Side-chain changes in a minibinder against an aspartyl protease

The target is an aspartyl protease from the TACK group, or possibly one domain of it.

Target sequence: MLEPLIRENDMGKTMITIKLYGPSGTAELESLVDTGVTFTKISRSLASKIGLKPKRNILTQVATGEFVSRSAGTLEGELEGVKDLIPVVIGEDHEPAVIGYTTLEILGFKVNPITEKLESTHAVEY

Starting binder sequence: QEELLKSLSPSAKRFLKKFKKIFKNNPSLPMYIKKPGKSSSSKNPKKMTFEESMEFFVELFKDQ

Predicted structure:
């Protein structure tokens, strides 16, 4: 009953670990990247643990098509040695975390569609 | 809006400049607000314009 390993790389998709720095602590978050999602979403438990202070509410659309209001704020995030302020929203504890498009853009990364790995997007300027 | 941009930190300005290009080139990024009105029971929230999205992010990053 052995499965073929032909597409193991595709099944392993873009999972990353991002380090989050809040006023009350830090955490490492292992999460899928979804470039179709605007905001990185962290759980209410994680947000509380590191002391995220949300500033605004915004409506988001979940997979069922329903609109849900979520609290939004900023945290320092660090990915592959690059650290900057990133926008986040708070999701419920039962919802999976996701690393969103704006976080990748802020930290200067993209997902290579062929290799499914992160690549730096910082240009060398002369 | 220009006065607000001048008061932002260099990192916030870099983000907002990049976001401006991204939003113009990728209008499928879904950000929504409730429609203004007598009631907050709207079933079809308004998709945020570029200007509304910029203001949202300016407020998020303003004191950082």
């Amino acid at each position: 009953m052995l499965e073929p390993l032909i597409r193991e790389n595709d099944m392993g998709k873009t999972m990353i670990t991002i380090k989050l720095y809040g006023p009350s602590g830090t955490a490492e978050l292992e999460s899928l990247v979804d470039t179709g999602v605007t905001f990185t979403k962290i759980s209410r438990s994680l947000a509380s643990k590191i002391g995220l202070k949300p500033k605004r509410n915004i409506l988001t659309q979940v997979a069922t098509g329903e609109f849900v209001s979520r609290s939004a704020g900023t945290l320092e995030g660090e990915l592959e040695g690059v650290k900057d302020l990133i926008p986040v929203v708070i999701g419920e504890d039962h919802e999976p975390a996701v690393i969103g498009y704006t976080t990748l853009e802020i930290l200067g990364f993209k997902v290579n569609p062929i290799t499914e790995k992160l690549e730096s997007t910082h240009a060398v300027e002369y | 809006q220009e006065e607000l941009l001048k008061s932002l930190s260099p990192s916030a300005k870099r983000f907002l400049k990049k976001f401006k290009k991204i939003f113009k080139n990728n209008p499928s990024l879904p950000m929504y607000i409730k429609k203004p009105g007598k009631s907050s029971s709207s079933k079809n929230p308004k998709k945020m314009t570029f200007e509304e999205s910029m203001e949202f992010f300016v407020e998020l990053f303003k004191d950082q």

All structures and all shifts in binding described here are computed, not measured.

The first step makes two changes in the binder's third helix, F57H and E59D. F57 rests on target F39 and P87, and E59 lies against target R56. Once both are introduced, the predicted interaction weakens. D59 forms a salt bridge with target R56, but H57 keeps only the contact with target F39. A polar imidazole probably suits this nonpolar patch less well than a phenyl ring.

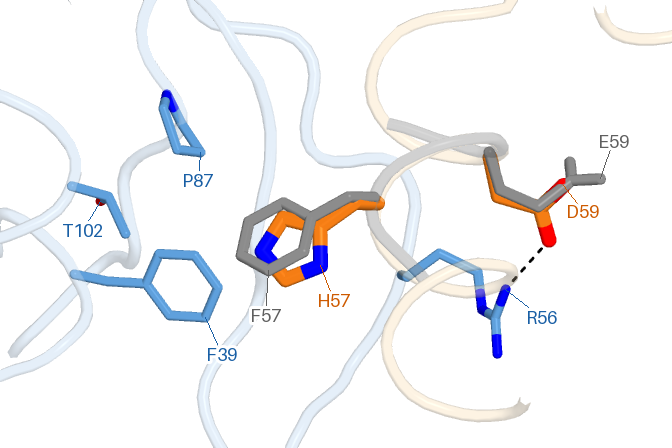
F57H and E59D near target F39, R56 and P87, with old side chains gray, new ones orange and target residues blue. Each close-up shows one of several predicted models, with close polar atoms joined by dashes; the description keeps to bonds found in a majority of the models.

The next step returns to the starting design with Y32L and F57I. Y32, in the binder's first strand, touches target F67 and makes a backbone hydrogen bond with target L59, while F57 covers target F39 and P87. With these changes in place, the binder is predicted to underperform the best design so far. No reliable bound structure emerges, so neither lost ring can be singled out.

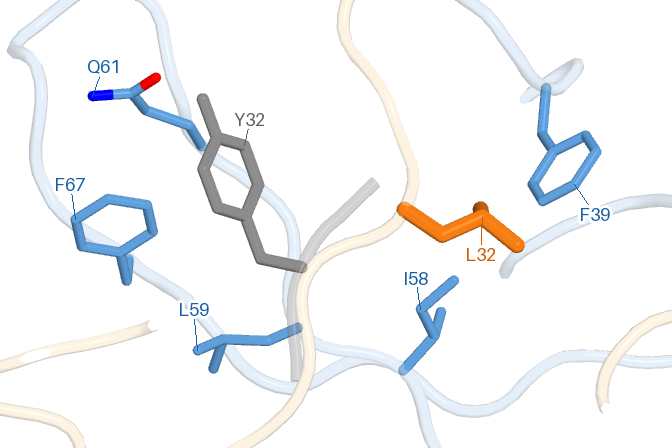
Y32L beside target I58, L59 and F67.

F15M and I22P alter the binder's second helix, where F15 meets target I106 and I22 meets target Y101 and E105. With both installed, the binder is expected to prove far inferior. Its placement is too uncertain to assign contacts. Proline lacks a backbone NH and may disrupt the helix, although the loss of F15 could also matter.

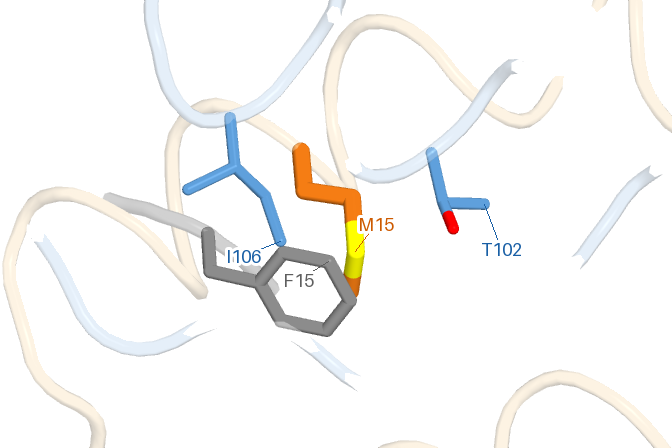
F15M near target T102 and I106.

L29Y replaces a loop residue that touches target Y101, and P45I replaces a second-strand residue lying on target L59 and F67. The predicted affinity is essentially flat. Y29 trades its old partner for target G36 and a backbone hydrogen bond to target T38, while I45 keeps both of the proline's partners. Gains and losses may simply balance.

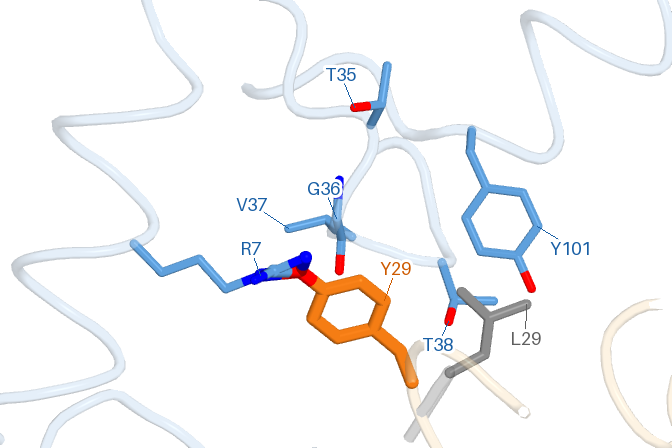
L29Y near target G36, T38 and Y101.

P30Y and E59D follow. P30, in a loop, only grazes target T38, and E59 leans on target R56. It would seem that the pair leaves predicted affinity about where it was. Y30 remains peripheral, and D59 again forms its salt bridge, to no evident benefit. The apparent tolerance of E59D points toward F57H as the cost in the first step.

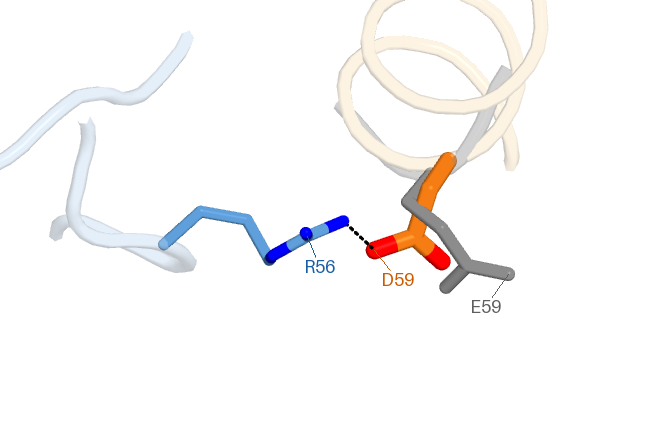
E59D beside target R56.

K18Y changes a second-helix lysine that scarcely reaches target E105. If the binder undergoes this change, its complex is expected to form about as readily. The tyrosine is equally marginal, presumably finding little surface to cover.

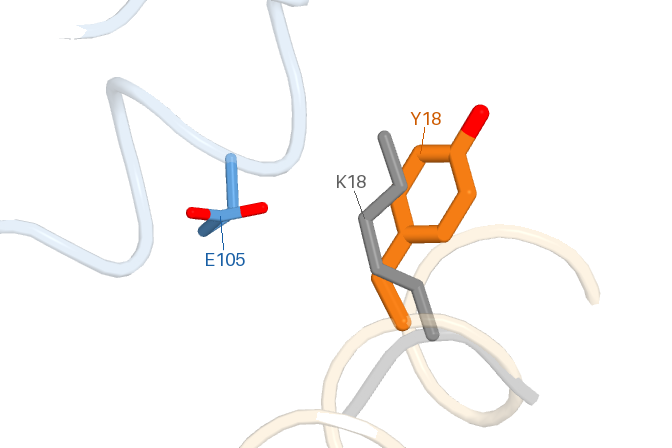
K18Y beside target E105.

F61L changes a third-helix residue that sits on target T74, L85 and P87. Once it is introduced, the modelled interaction strengthens, and this becomes the best design so far. L61 retains only target T74, but binder F15 gains target T74 and L85, and binder R14 reaches target D84. Although some contacts elsewhere disappear, the smaller side chain may let the second helix settle against the target.

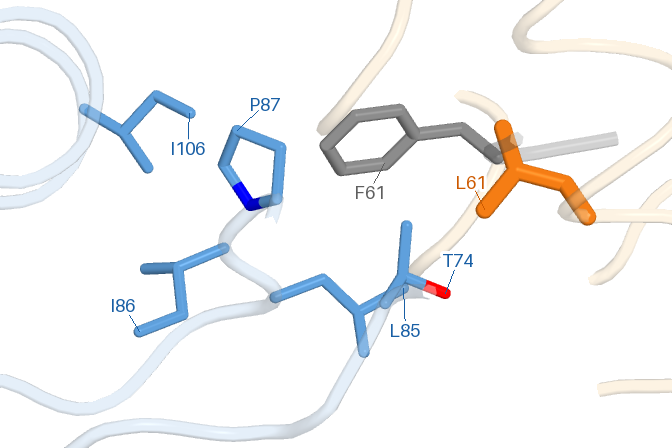
F61L among target T74, L85, I86 and P87.

I33L and F56M are then made on the F61L design. I33, in the first strand, brushes target L59, while F56, in the third helix, spans target R56, N57, I58 and A72. With both in place, predicted binding falls below that of the best design so far. L33 gains packing on target L59 and F67 and a backbone hydrogen bond to the former, but M56 keeps only target R56 and I58. A flexible chain plausibly covers this surface less well than a broad ring.

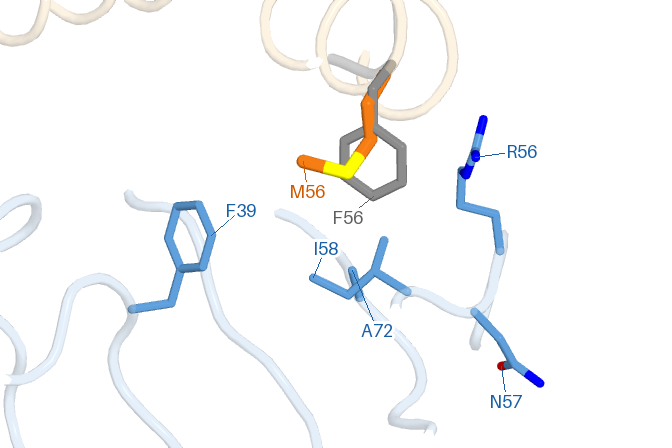
F56M near target R56, N57, I58 and A72.

K34M alters another first-strand residue at the fringe of target L59. With it installed, the binder is predicted to be roughly equivalent. M34 does pack against that leucine, but the contact seems too peripheral to count.

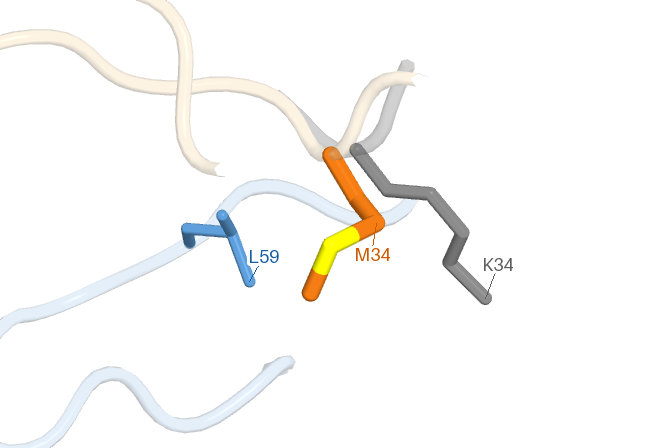
K34M beside target L59.

The following step pairs P45V with E59D, at binder positions that contact target F67 and R56, respectively. Computed affinity shows no clear movement. V45 adds target L59 and D59 makes its salt bridge, while the binder loop at L29 and P30 loses some contacts, possibly offsetting these gains. Neither change is kept.

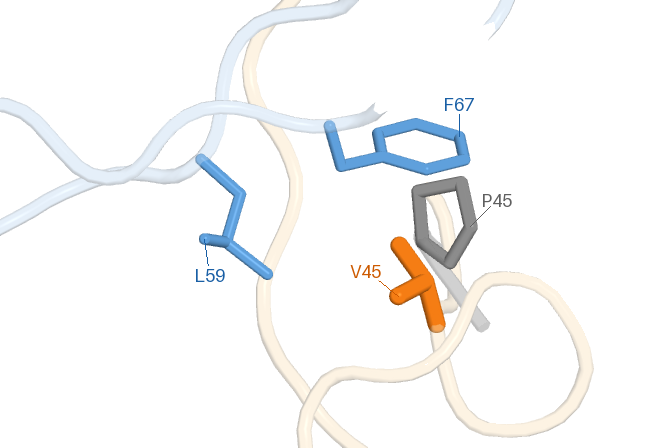
P45V beside target L59 and F67.

F56M is next combined with L61H. F56 covers target R56, N57, I58 and A72, and L61 touches target T74. It would seem that these changes leave predicted affinity much lower. M56 holds only target I58, and H61 shifts to target L85. Both designs containing M56 also lose the contact between binder M48 and target I58. The larger drop here may reflect the added cost of polar histidine beside a nonpolar surface.

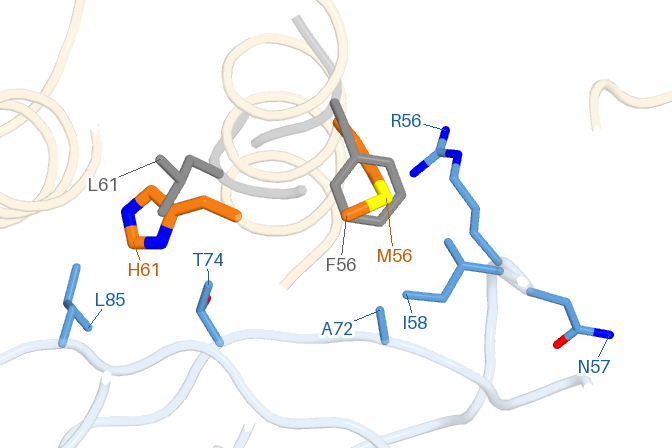
F56M and L61H near target R56, I58, T74 and L85.

F19Y and N25K change two second-helix residues with no consistent target contact. If the binder undergoes both, the complex is predicted to form more readily, and they join F61L in the best design so far. K25 forms a salt bridge with target E105, whereas Y19 still has no stable partner. The charge pair is the likelier explanation, though neither change is tested alone.

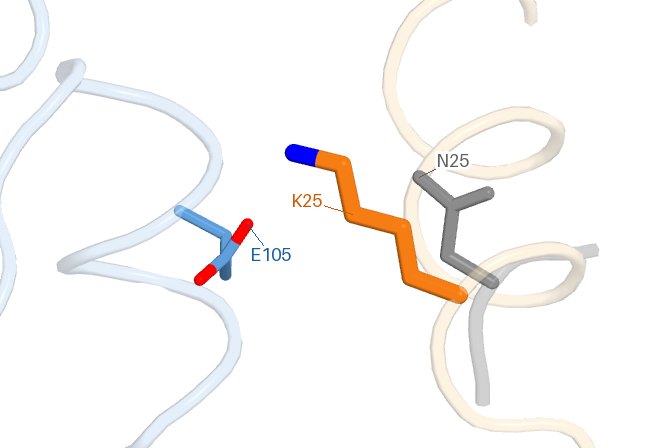
N25K beside target E105.

L29F and P30L modify the loop after that helix. L29 now touches target T38, Y101 and T102, and P30 makes a backbone hydrogen bond to target T38. Once they are introduced, the computed interaction weakens. F29 loses target Y101 and L30 loses the hydrogen bond. Because tyrosine appeared tolerable at each position earlier, the cause may lie in this particular combination rather than in bulk alone.

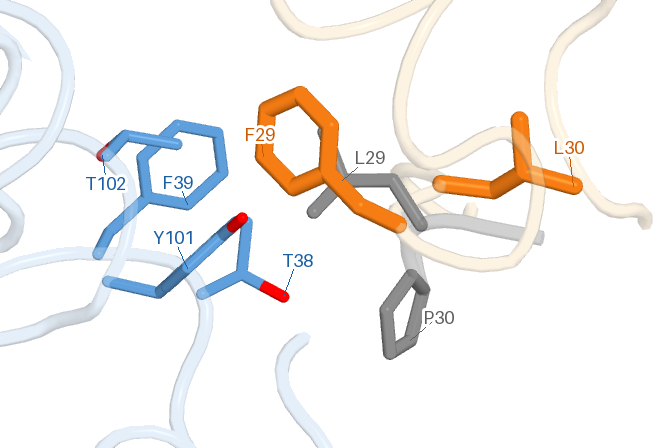
L29F and P30L near target T38, Y101 and T102.

Y32L is now tried alone, replacing the residue that packs against target F67 and shares a backbone hydrogen bond with target L59. With it in place, the binder is expected to underperform the best design so far. L32 gives up both contacts for target F39 and I58, and binder L29 and M31 also lose partners. The aromatic ring probably helps position this strand and the adjoining loop.

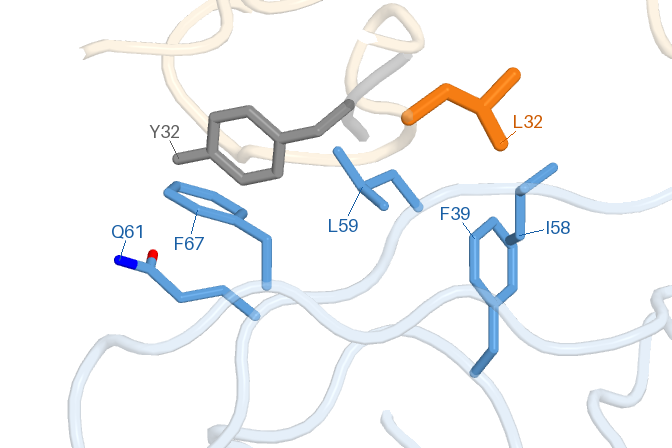
Y32L among target F39, I58, L59 and F67.

S40P changes a loop residue with no regular target contact, and is paired with P45V, whose proline touches target F67. With both installed, the binder is predicted to be superior, and the pair is carried forward. V45 packs on target L59 and F67, which P40 only skims. The backbone hydrogen bond of binder Y32 is lost, so it appears dispensable. Since P45V brought no gain alongside E59D, loop stiffening by P40 may contribute, but the contacts do not settle this.

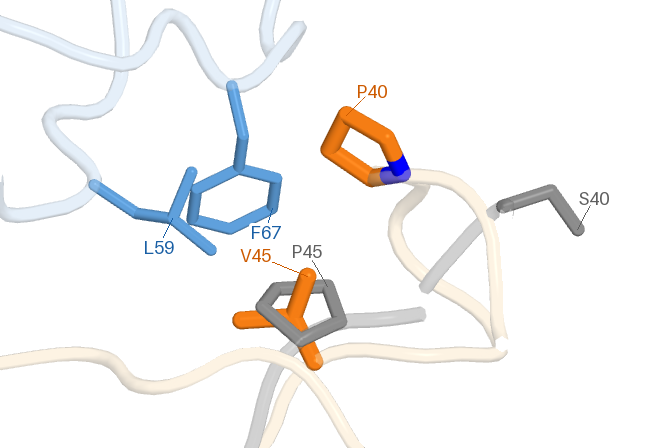
S40P and P45V near target L59 and F67.

F15T is combined with E59D. F15 by now lies across target L85, I86, P87 and I106, and E59 still touches target R56. The predicted affinity goes down. T15 reaches only target L85, and neither the D59 salt bridge nor new contacts from binder Y19 compensate. A small polar side chain is probably inadequate for this hydrophobic patch.

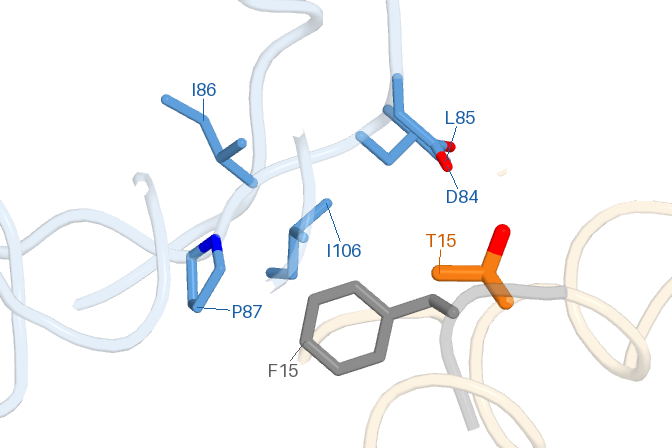
F15T near target L85, I86, P87 and I106.

The best design overall carries F19Y, N25K, S40P, P45V and F61L. It is predicted to bind far better than the starting design, with a confidently modelled interface.

Final binder sequence: QEELLKSLSPSAKRFLKKYKKIFKKNPSLPMYIKKPGKSPSSKNVKKMTFEESMEFFVELLKDQ

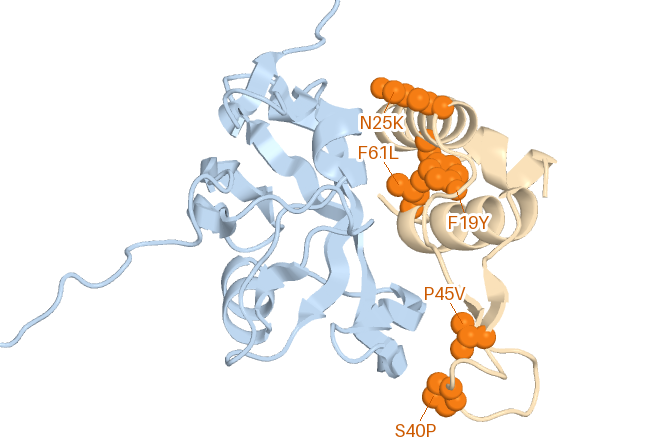
The final complex, with the target pale blue, the binder pale orange and side chains that differ from the start as orange spheres.

Against this target, the predictions favor aromatic residues at four binder positions: F15 on target L85, I86, P87 and I106; Y32 on target F67; F56 on target F39, R56, I58 and A72; and F57 on target F39 and P87. Every design replacing one of these is predicted to bind less well, although only Y32 is changed in isolation. Binder position 61 differs, preferring leucine to phenylalanine.

Around this core, the predictions favor lysine at binder position 25 facing target E105 (tested with Y19), and valine at 45 on target L59 and F67 together with proline at 40. Binder R14 and K18 also pair with target D84 in the final model. Extra packing at binder position 34 and a salt bridge from 59 bring no evident benefit. The models argue against proline at binder position 22, histidine at 57 or 61, and L29F with P30L, though all of these warnings rest on paired changes.